Side-chain swaps in a nanobody against a DUF2283 domain-containing protein

The target was a bacterial DUF2283 domain-containing protein, with this sequence: MKVTYDSKVDILRILFNNNPIVESDEEREGVIFDYDEQGKLVGIELLDASQQMDNPYTVEVKYAAG

The starting nanobody, numbered sequentially along its chain, was: EVQLLESGGGEVQPGGSLRLSCAASGSTDIIYVDSWYRQAPGKQREWVSTITRSGRTFYAESVKGRFTISRDNAKNTLYLQMSSLRAEDTAVYYCARLTLRIGPGIVLGYYWGQGTLVTVKP

The predicted pose of the binder on its target:
């Protein structure tokens, strides 16, 4: 997982893999999910990230198996 | 916190059908993408199908035309309708939810159920 924040354009990107993106859905205003040919999540793009959150440099990952 | 509980597994003859359910509990005000995975004995966990928040669906080549993923948003429940089942579909089936919450920063959540066994008997 790679997380980048480009302050010049105010976009935070989360990349899960390097597969080519085939489909992108805006799941909520300013939040884009990118999918590969097989429907696996490639990345998430947060537009106007500083307007959506206080600190675009802070990412928390939670993992739970039931 | 999101909790996932699968049900609907069992034994079935080749060519038969089963409907798996995955009840999700927890906050529903977050962005999420739901998937089914399966794991046969001695094999790695394999992606089966994905449904996006907007309802777009994707399938592994091995299940296309036989399996249908769906979601009932009012019940917060994910389904996998399986038909034309084959011996190679025998596995423990897991539902998974990826969540995104936006607050002071971002919080990514990866949640898995405990699994439900599907056995296709010859």

All structures and binding outcomes described here were computed predictions, not measurements.

The first mutant swapped L to K at position 108, in the binder's CDR3, and its predicted engagement of the target waned. L108 had rested against target M1, I14 and F16 while its backbone hydrogen-bonded to E60 and K62. The mutant could not be placed with confidence, but a charge would plausibly be costly among those nonpolar side chains. The starting design remained the reference, the best design so far and the basis for the next mutant.

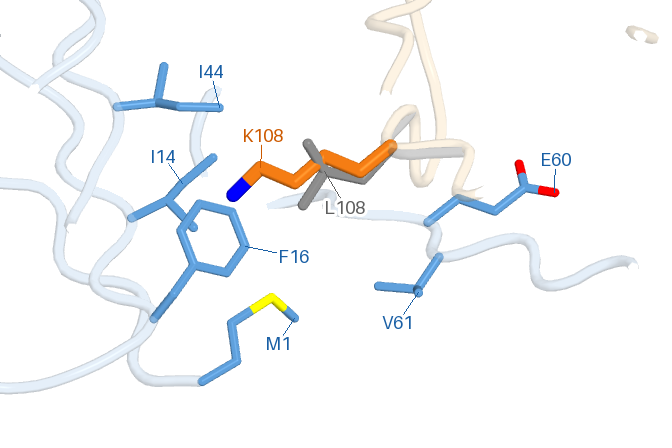
L to K at position 108, overlaid on the reference pose, with the old side chain gray, the new one orange and target residues including M1, I14 and F16 blue. Here and below, any dashes link polar atoms that lie close in one sampled model; the text counts only contacts that most of the models share.

Carrying I to F at position 31 in CDR1 and F to L at position 58 in CDR2, the nanobody was predicted to be a weaker binder than the reference. I31 had touched target E27, R28, V31 and F33, and F58 had met target E23, Y35, Q38 and G39. No reliable pose emerged, and neither swap could be blamed alone.

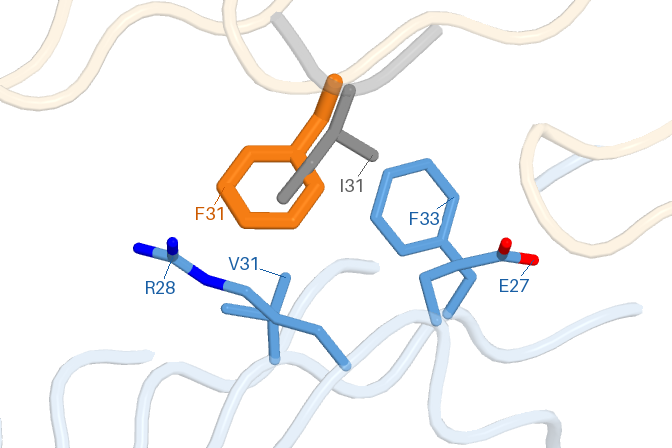
I to F at position 31, beside target E27, R28, V31 and F33.

When introduced into CDR3, Y to V at position 110 had no appreciable effect on modelled binding. Valine kept the backbone hydrogen bonds to target K62 and A64 and the contact with Y63, though it no longer reached V61. A smaller nonpolar side chain apparently sufficed here. The reference kept its tyrosine.

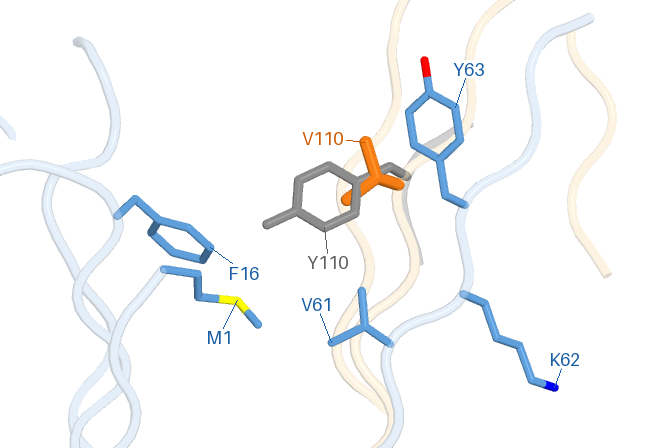
Y to V at position 110, near target V61, K62 and Y63.

With F to L at position 58 and G to N at position 109 in CDR3, computed binding came out weaker than for the reference. The binder's F58 had lain against the target around Y35, whereas G109 had only grazed target K62. The new contacts were too uncertain to read. Both mutants containing L58 had now fared worse, suggesting that the ring mattered, although each carried another swap.

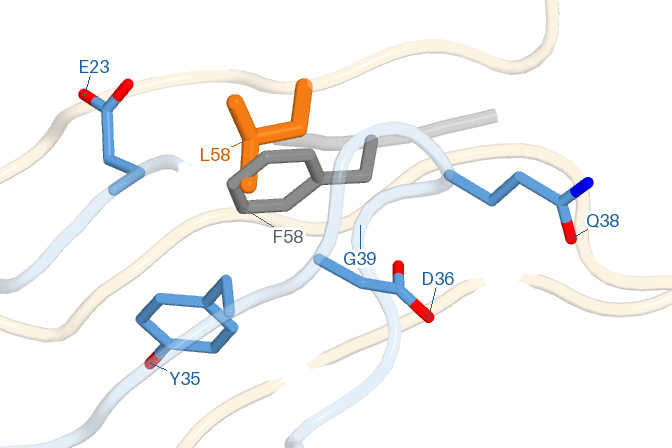
F to L at position 58, with target E23, Y35, Q38 and G39.

After a swap of V to P at position 33 in CDR1, predicted engagement persisted essentially unchanged. Proline retained the contact with target F33 and added Y35, but the binder's F58 lost Y35 and its I31 lost target V31. Gains and losses may have cancelled, and the swap was not kept.

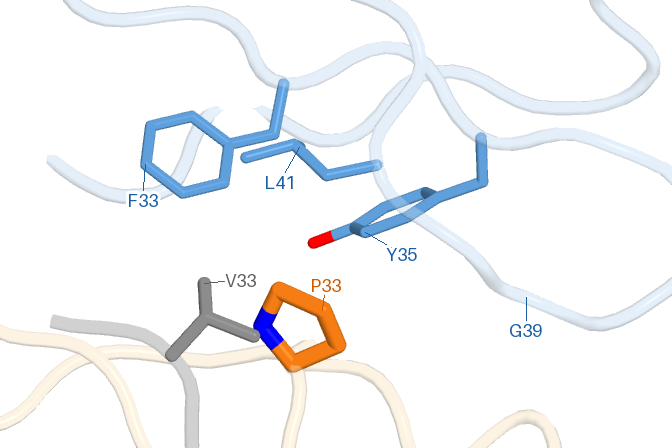
V to P at position 33, beside target F33, Y35, G39 and L41.

Carrying G to I at position 105 and L to S at position 108, both in CDR3, the mutant was expected to bind more weakly than the reference. G105 had made only glancing contact with target M53, N55 and T58. Serine would probably cover the target's M1, I14 and F16 less well than leucine had, but with paired swaps and no dependable pose, that remained an inference.

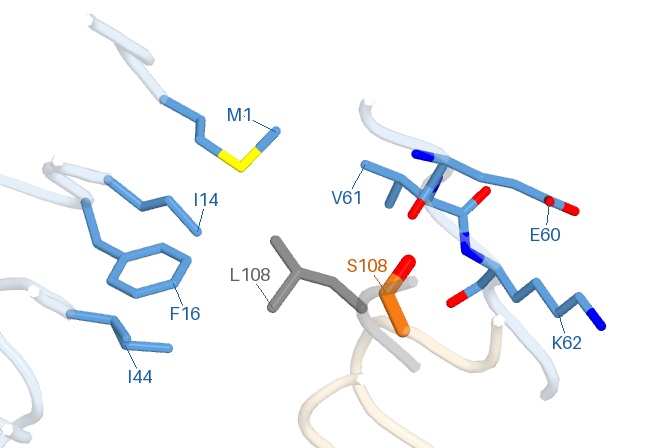
L to S at position 108, overlaid on the reference pose near target M1, I14 and F16.

Introducing R to K at position 53 in CDR2 made no real difference to predicted binding. Arginine had hydrogen-bonded to the backbone of target E27, which lysine hardly reached. The binder's neighbouring S54 gained a hydrogen bond to target D25, perhaps compensating. The reference stayed as it was.

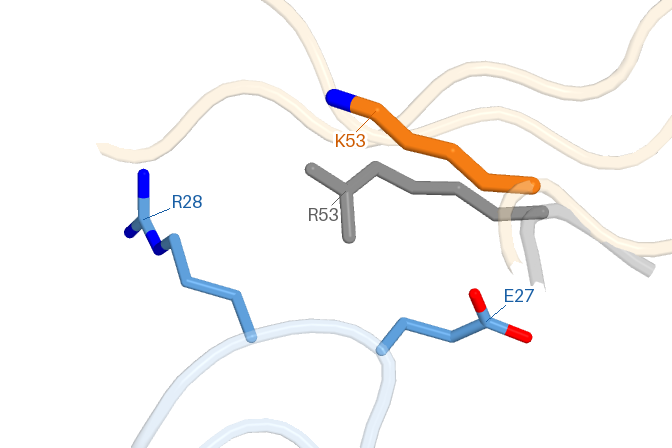
R to K at position 53, beside target E27 and R28.

With S to R at position 54 in CDR2 and L to T at position 108, modelled binding came out weaker than for the reference. S54 had formed a backbone hydrogen bond with target E27, and the mutant's own pose was unresolved. A polar replacement for L108 had again accompanied a loss, though the arginine could also have contributed.

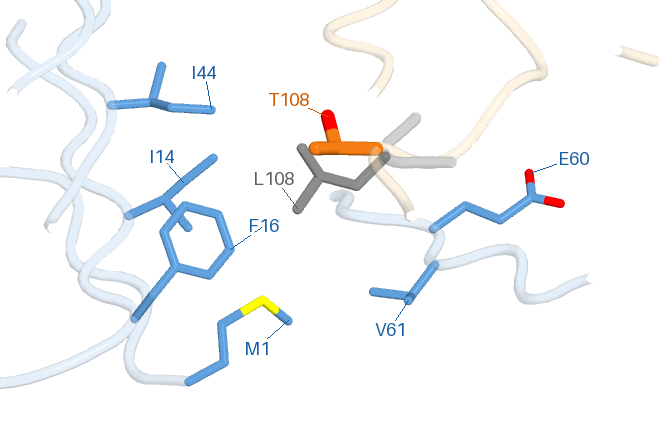
L to T at position 108, overlaid on the reference pose near target M1, I14 and F16.

The next mutant combined S to I at position 54 with Y to F at position 110, and predicted engagement intensified. I54 lay against target D25 and E27, giving up the backbone hydrogen bond that serine had made. F110 preserved tyrosine's contacts and added target F16, which the binder's L98 now touched too. Removing the hydroxyl may have suited the ring to this nonpolar surface, but the comparison did not separate the swaps. Both went into the new reference.

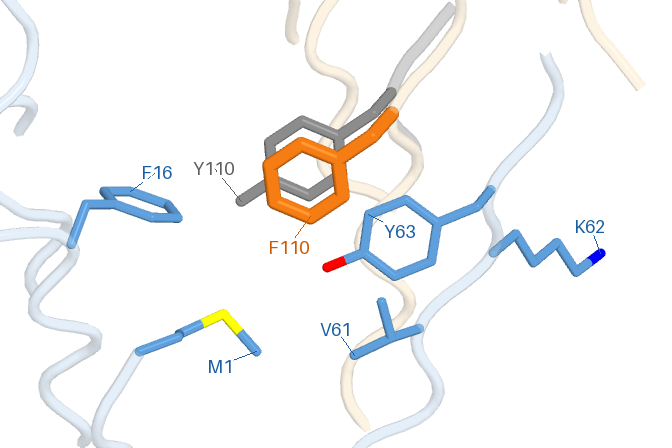
Y to F at position 110, with target F16, V61 and Y63.

Carrying I to S at position 30 in CDR1 and R to H at position 53, the nanobody was predicted to be a stronger binder than the reference. I30 had lacked a steady partner, and serine only brushed target R28. H53 settled against target E27, and the backbones of binder H53 and I54 both hydrogen-bonded to that residue. A closer fit of CDR2 to this acidic strand was a plausible cause, without excluding a part for S30. Both swaps were carried forward.

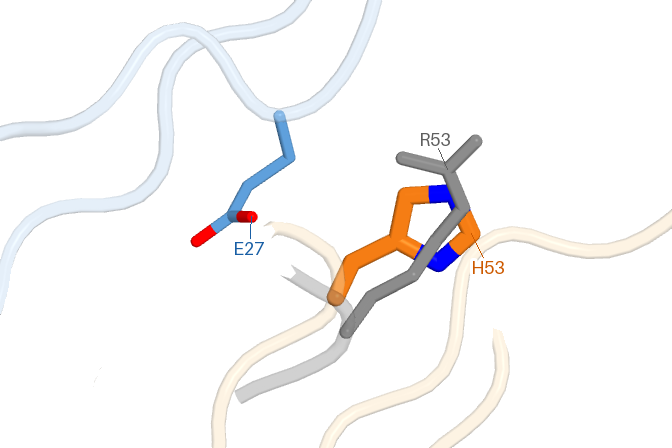
R to H at position 53, beside target E27.

When introduced alone, L to F at position 98 in CDR3 improved predicted binding. Leucine had reached only target L41 in the reference, whereas phenylalanine met F16, F33, L41 and I44. The larger ring probably filled a hydrophobic space that leucine had left partly empty, gaining aromatic neighbours as it did so. This mutant became the reference.

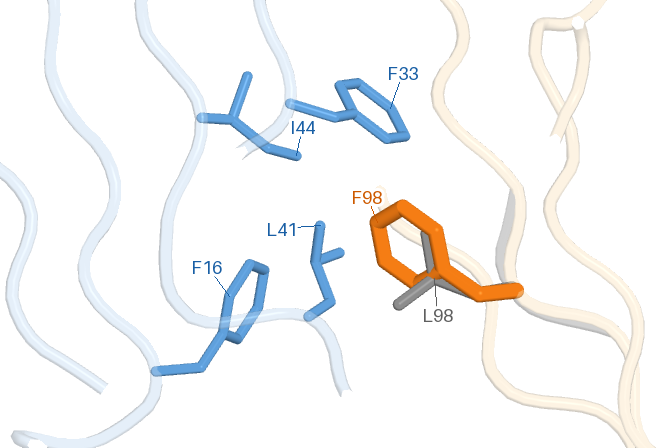
L to F at position 98, among target F16, F33, L41 and I44.

With I to S at position 54, computed binding came out about equal to the reference. The restored serine exchanged isoleucine's packing against target D25 and E27 for an added hydrogen bond to E27. This suggested that F110 had supplied more of the earlier paired gain, although the background had since changed. I54 was retained.

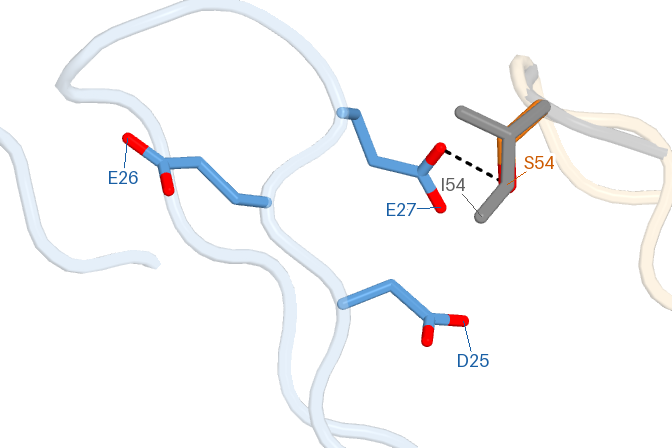
I to S at position 54, beside target D25, E26 and E27.

On swapping L to E at position 108, predicted engagement waned. Glutamate lost leucine's contacts with target M1, I14 and F16 and the backbone hydrogen bond to E60, keeping the one to K62. Nearby, binder I106 lost its backbone bond to target T58. Since either charge had now been unfavorable here, the likely requirement was a nonpolar side chain that helped hold CDR3 against the target's strand.

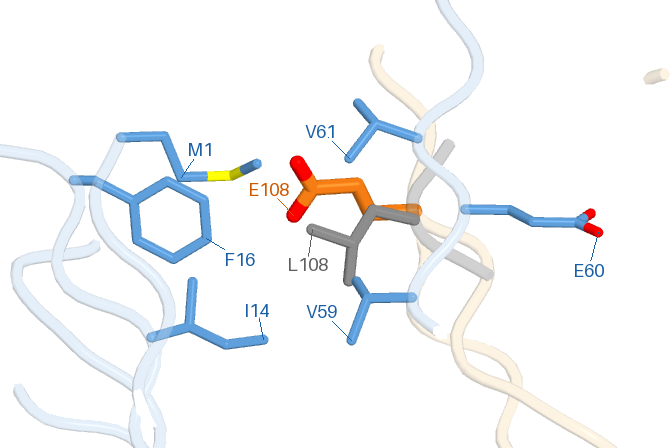
L to E at position 108, with target M1, I14, F16 and E60.

Carrying I to Y at position 106 in CDR3 and F to E at position 110, the mutant was expected to be a weaker binder than the reference. Y106 traded target I14 for V61, and E110 lost target F16 and V61. The target's backbone partners also shifted, from T58 and E60 to E60 and K62 for position 106, and from K62 and A64 to A64 and G66 for position 110. The paired strands appeared to have slipped out of register, possibly through tyrosine's bulk, glutamate's charge or both.

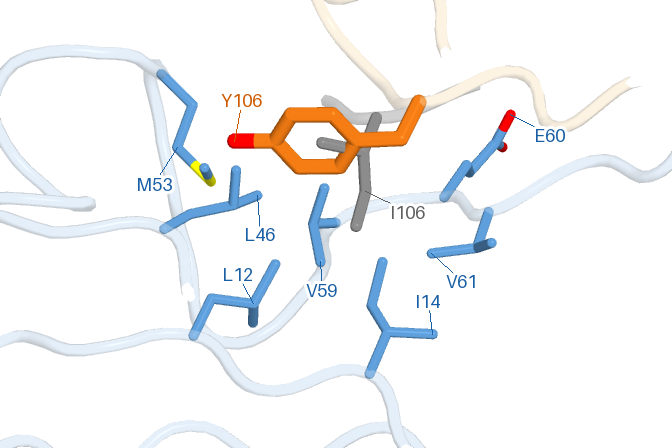
I to Y at position 106, among target L12, I14, L46, M53, V59 and V61.

Introducing I to P at position 106 improved modelled binding. Proline stayed against target L12, L46, M53 and V59 and kept the backbone hydrogen bond to E60. It lost contact with target I14 and the backbone bond to T58, the latter consistent with its lack of an amide hydrogen. The contacts did not explain the gain, though proline may have stiffened the loop in a suitable shape. The swap joined the reference.

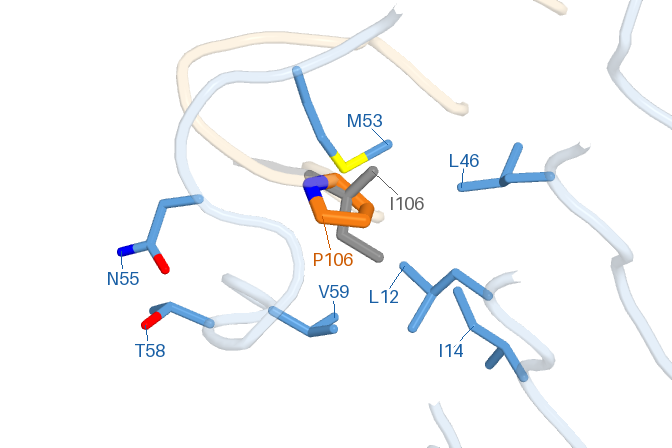
I to P at position 106, among target L12, L46, M53, T58 and V59.

With I to K at position 54, predicted binding came out level with the reference. Lysine held on to target E27, lost D25 and hydrogen-bonded to the backbone of E26. Despite these acidic neighbours, no salt bridge from the lysine appeared. The position seemed tolerant of quite different side chains, and I54 stayed.

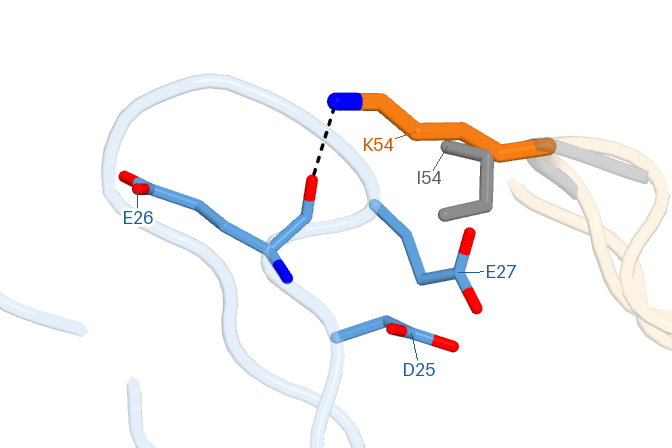
I to K at position 54, beside target D25, E26 and E27.

For the mutant with S to R at position 30 and G to R at position 109, predicted engagement fell sharply. R30, like serine, only skimmed target R28. R109 leaned on target A64, whereas glycine had lightly touched K62. Farther away, binder W47 lost its hydrogen bond to the backbone of target Q38, and binder T50 lost target G39. A long side chain at position 109 might have shifted how the nanobody sat, but neither arginine was tested alone.

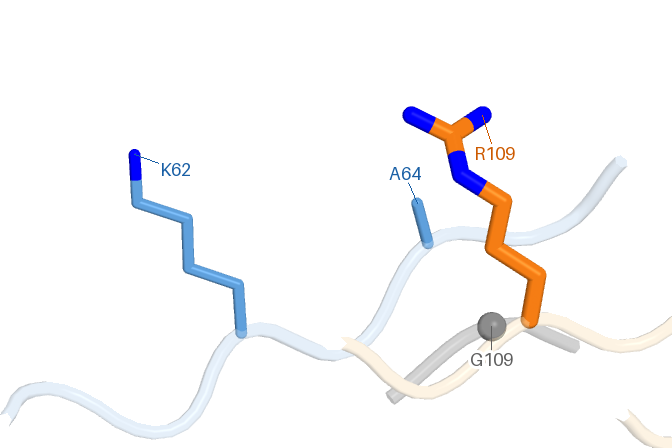
G to R at position 109, near target K62 and A64.

Carrying S to R at position 30 and F to S at position 110, the nanobody was predicted to be a far weaker binder than the reference. R30 found no lasting contact. S110 kept the backbone hydrogen bonds but surrendered the ring's contacts with target F16, V61 and Y63, and binder W112 lost its backbone bonds to target A64 and G66. The end of the strand pairing may have frayed without a nonpolar anchor. However, R30 was present in both large losses and could not be cleared.

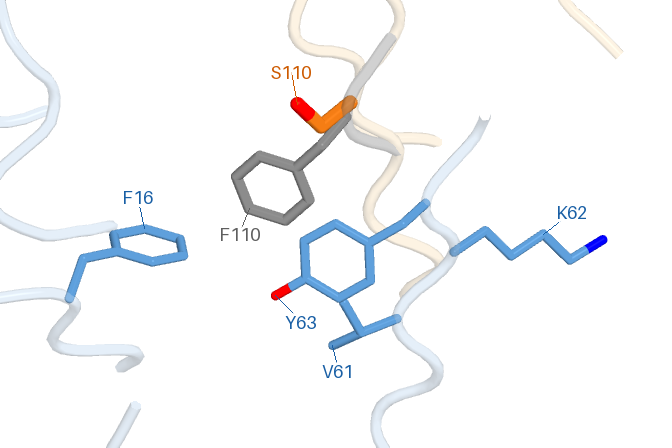
F to S at position 110, with target F16, V61, K62 and Y63.

When introduced together, H to K at position 53 and P to L at position 106 impaired predicted binding. K53 matched histidine's contacts with target E27, while L106 kept proline's partners and regained the backbone bond to target T58. These local contacts did not account for the loss. Binder W47's hydrogen bond to target Q38 and binder T50's contact with target G39 disappeared, hinting at a wider shift. Neither swap was kept.

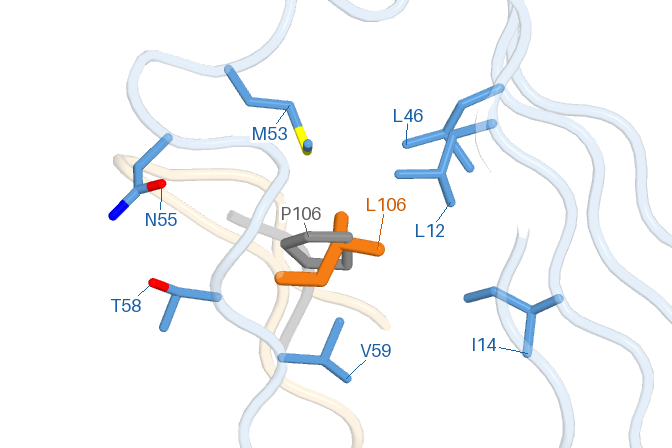
P to L at position 106, among target L12, L46, M53, T58 and V59.

The best design overall carried S30, H53, I54, F98, P106 and F110. It was predicted to bind far better than the starting nanobody, and its interface was modelled with confidence. Its sequence was: EVQLLESGGGEVQPGGSLRLSCAASGSTDSIYVDSWYRQAPGKQREWVSTITHIGRTFYAESVKGRFTISRDNAKNTLYLQMSSLRAEDTAVYYCARFTLRIGPGPVLGFYWGQGTLVTVKP

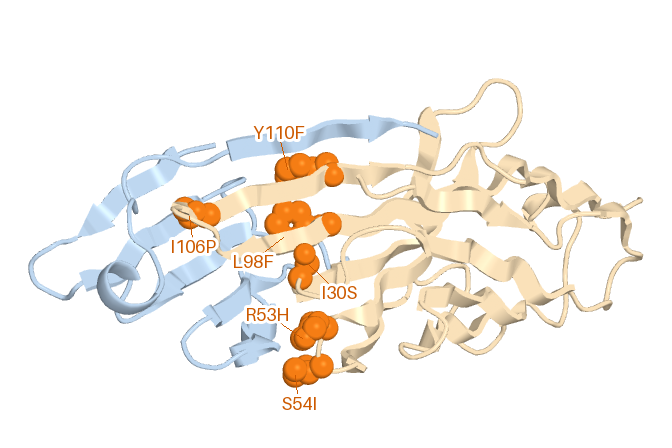
The final complex, with the target pale blue, the binder pale orange and side chains that differ from the start as orange spheres.

Taken together, the predictions favored a binder whose residues 106 to 112 paired backbone to backbone with the target from E60 to G66, while nonpolar CDR3 side chains covered the adjoining hydrophobic surface. The clearest evidence, from single swaps, supported phenylalanine at position 98 against target F16, F33, L41 and I44, proline at 106 against target L12, L46, M53 and V59, and leucine at 108 against target I14 and F16. Position 110 accepted tyrosine or valine, with phenylalanine probably preferable. Along the target's acidic stretch from E23 to E27, binder position 54 accepted serine, isoleucine or lysine, and H53 was favored in combination with S30.

The predictions most directly disfavored a charge of either sign at position 108. On the less certain evidence of paired swaps, they also argued against serine or threonine at 108, serine or glutamate at 110, tyrosine or leucine at 106, arginine at 30, and replacing the binder's G109 or F58.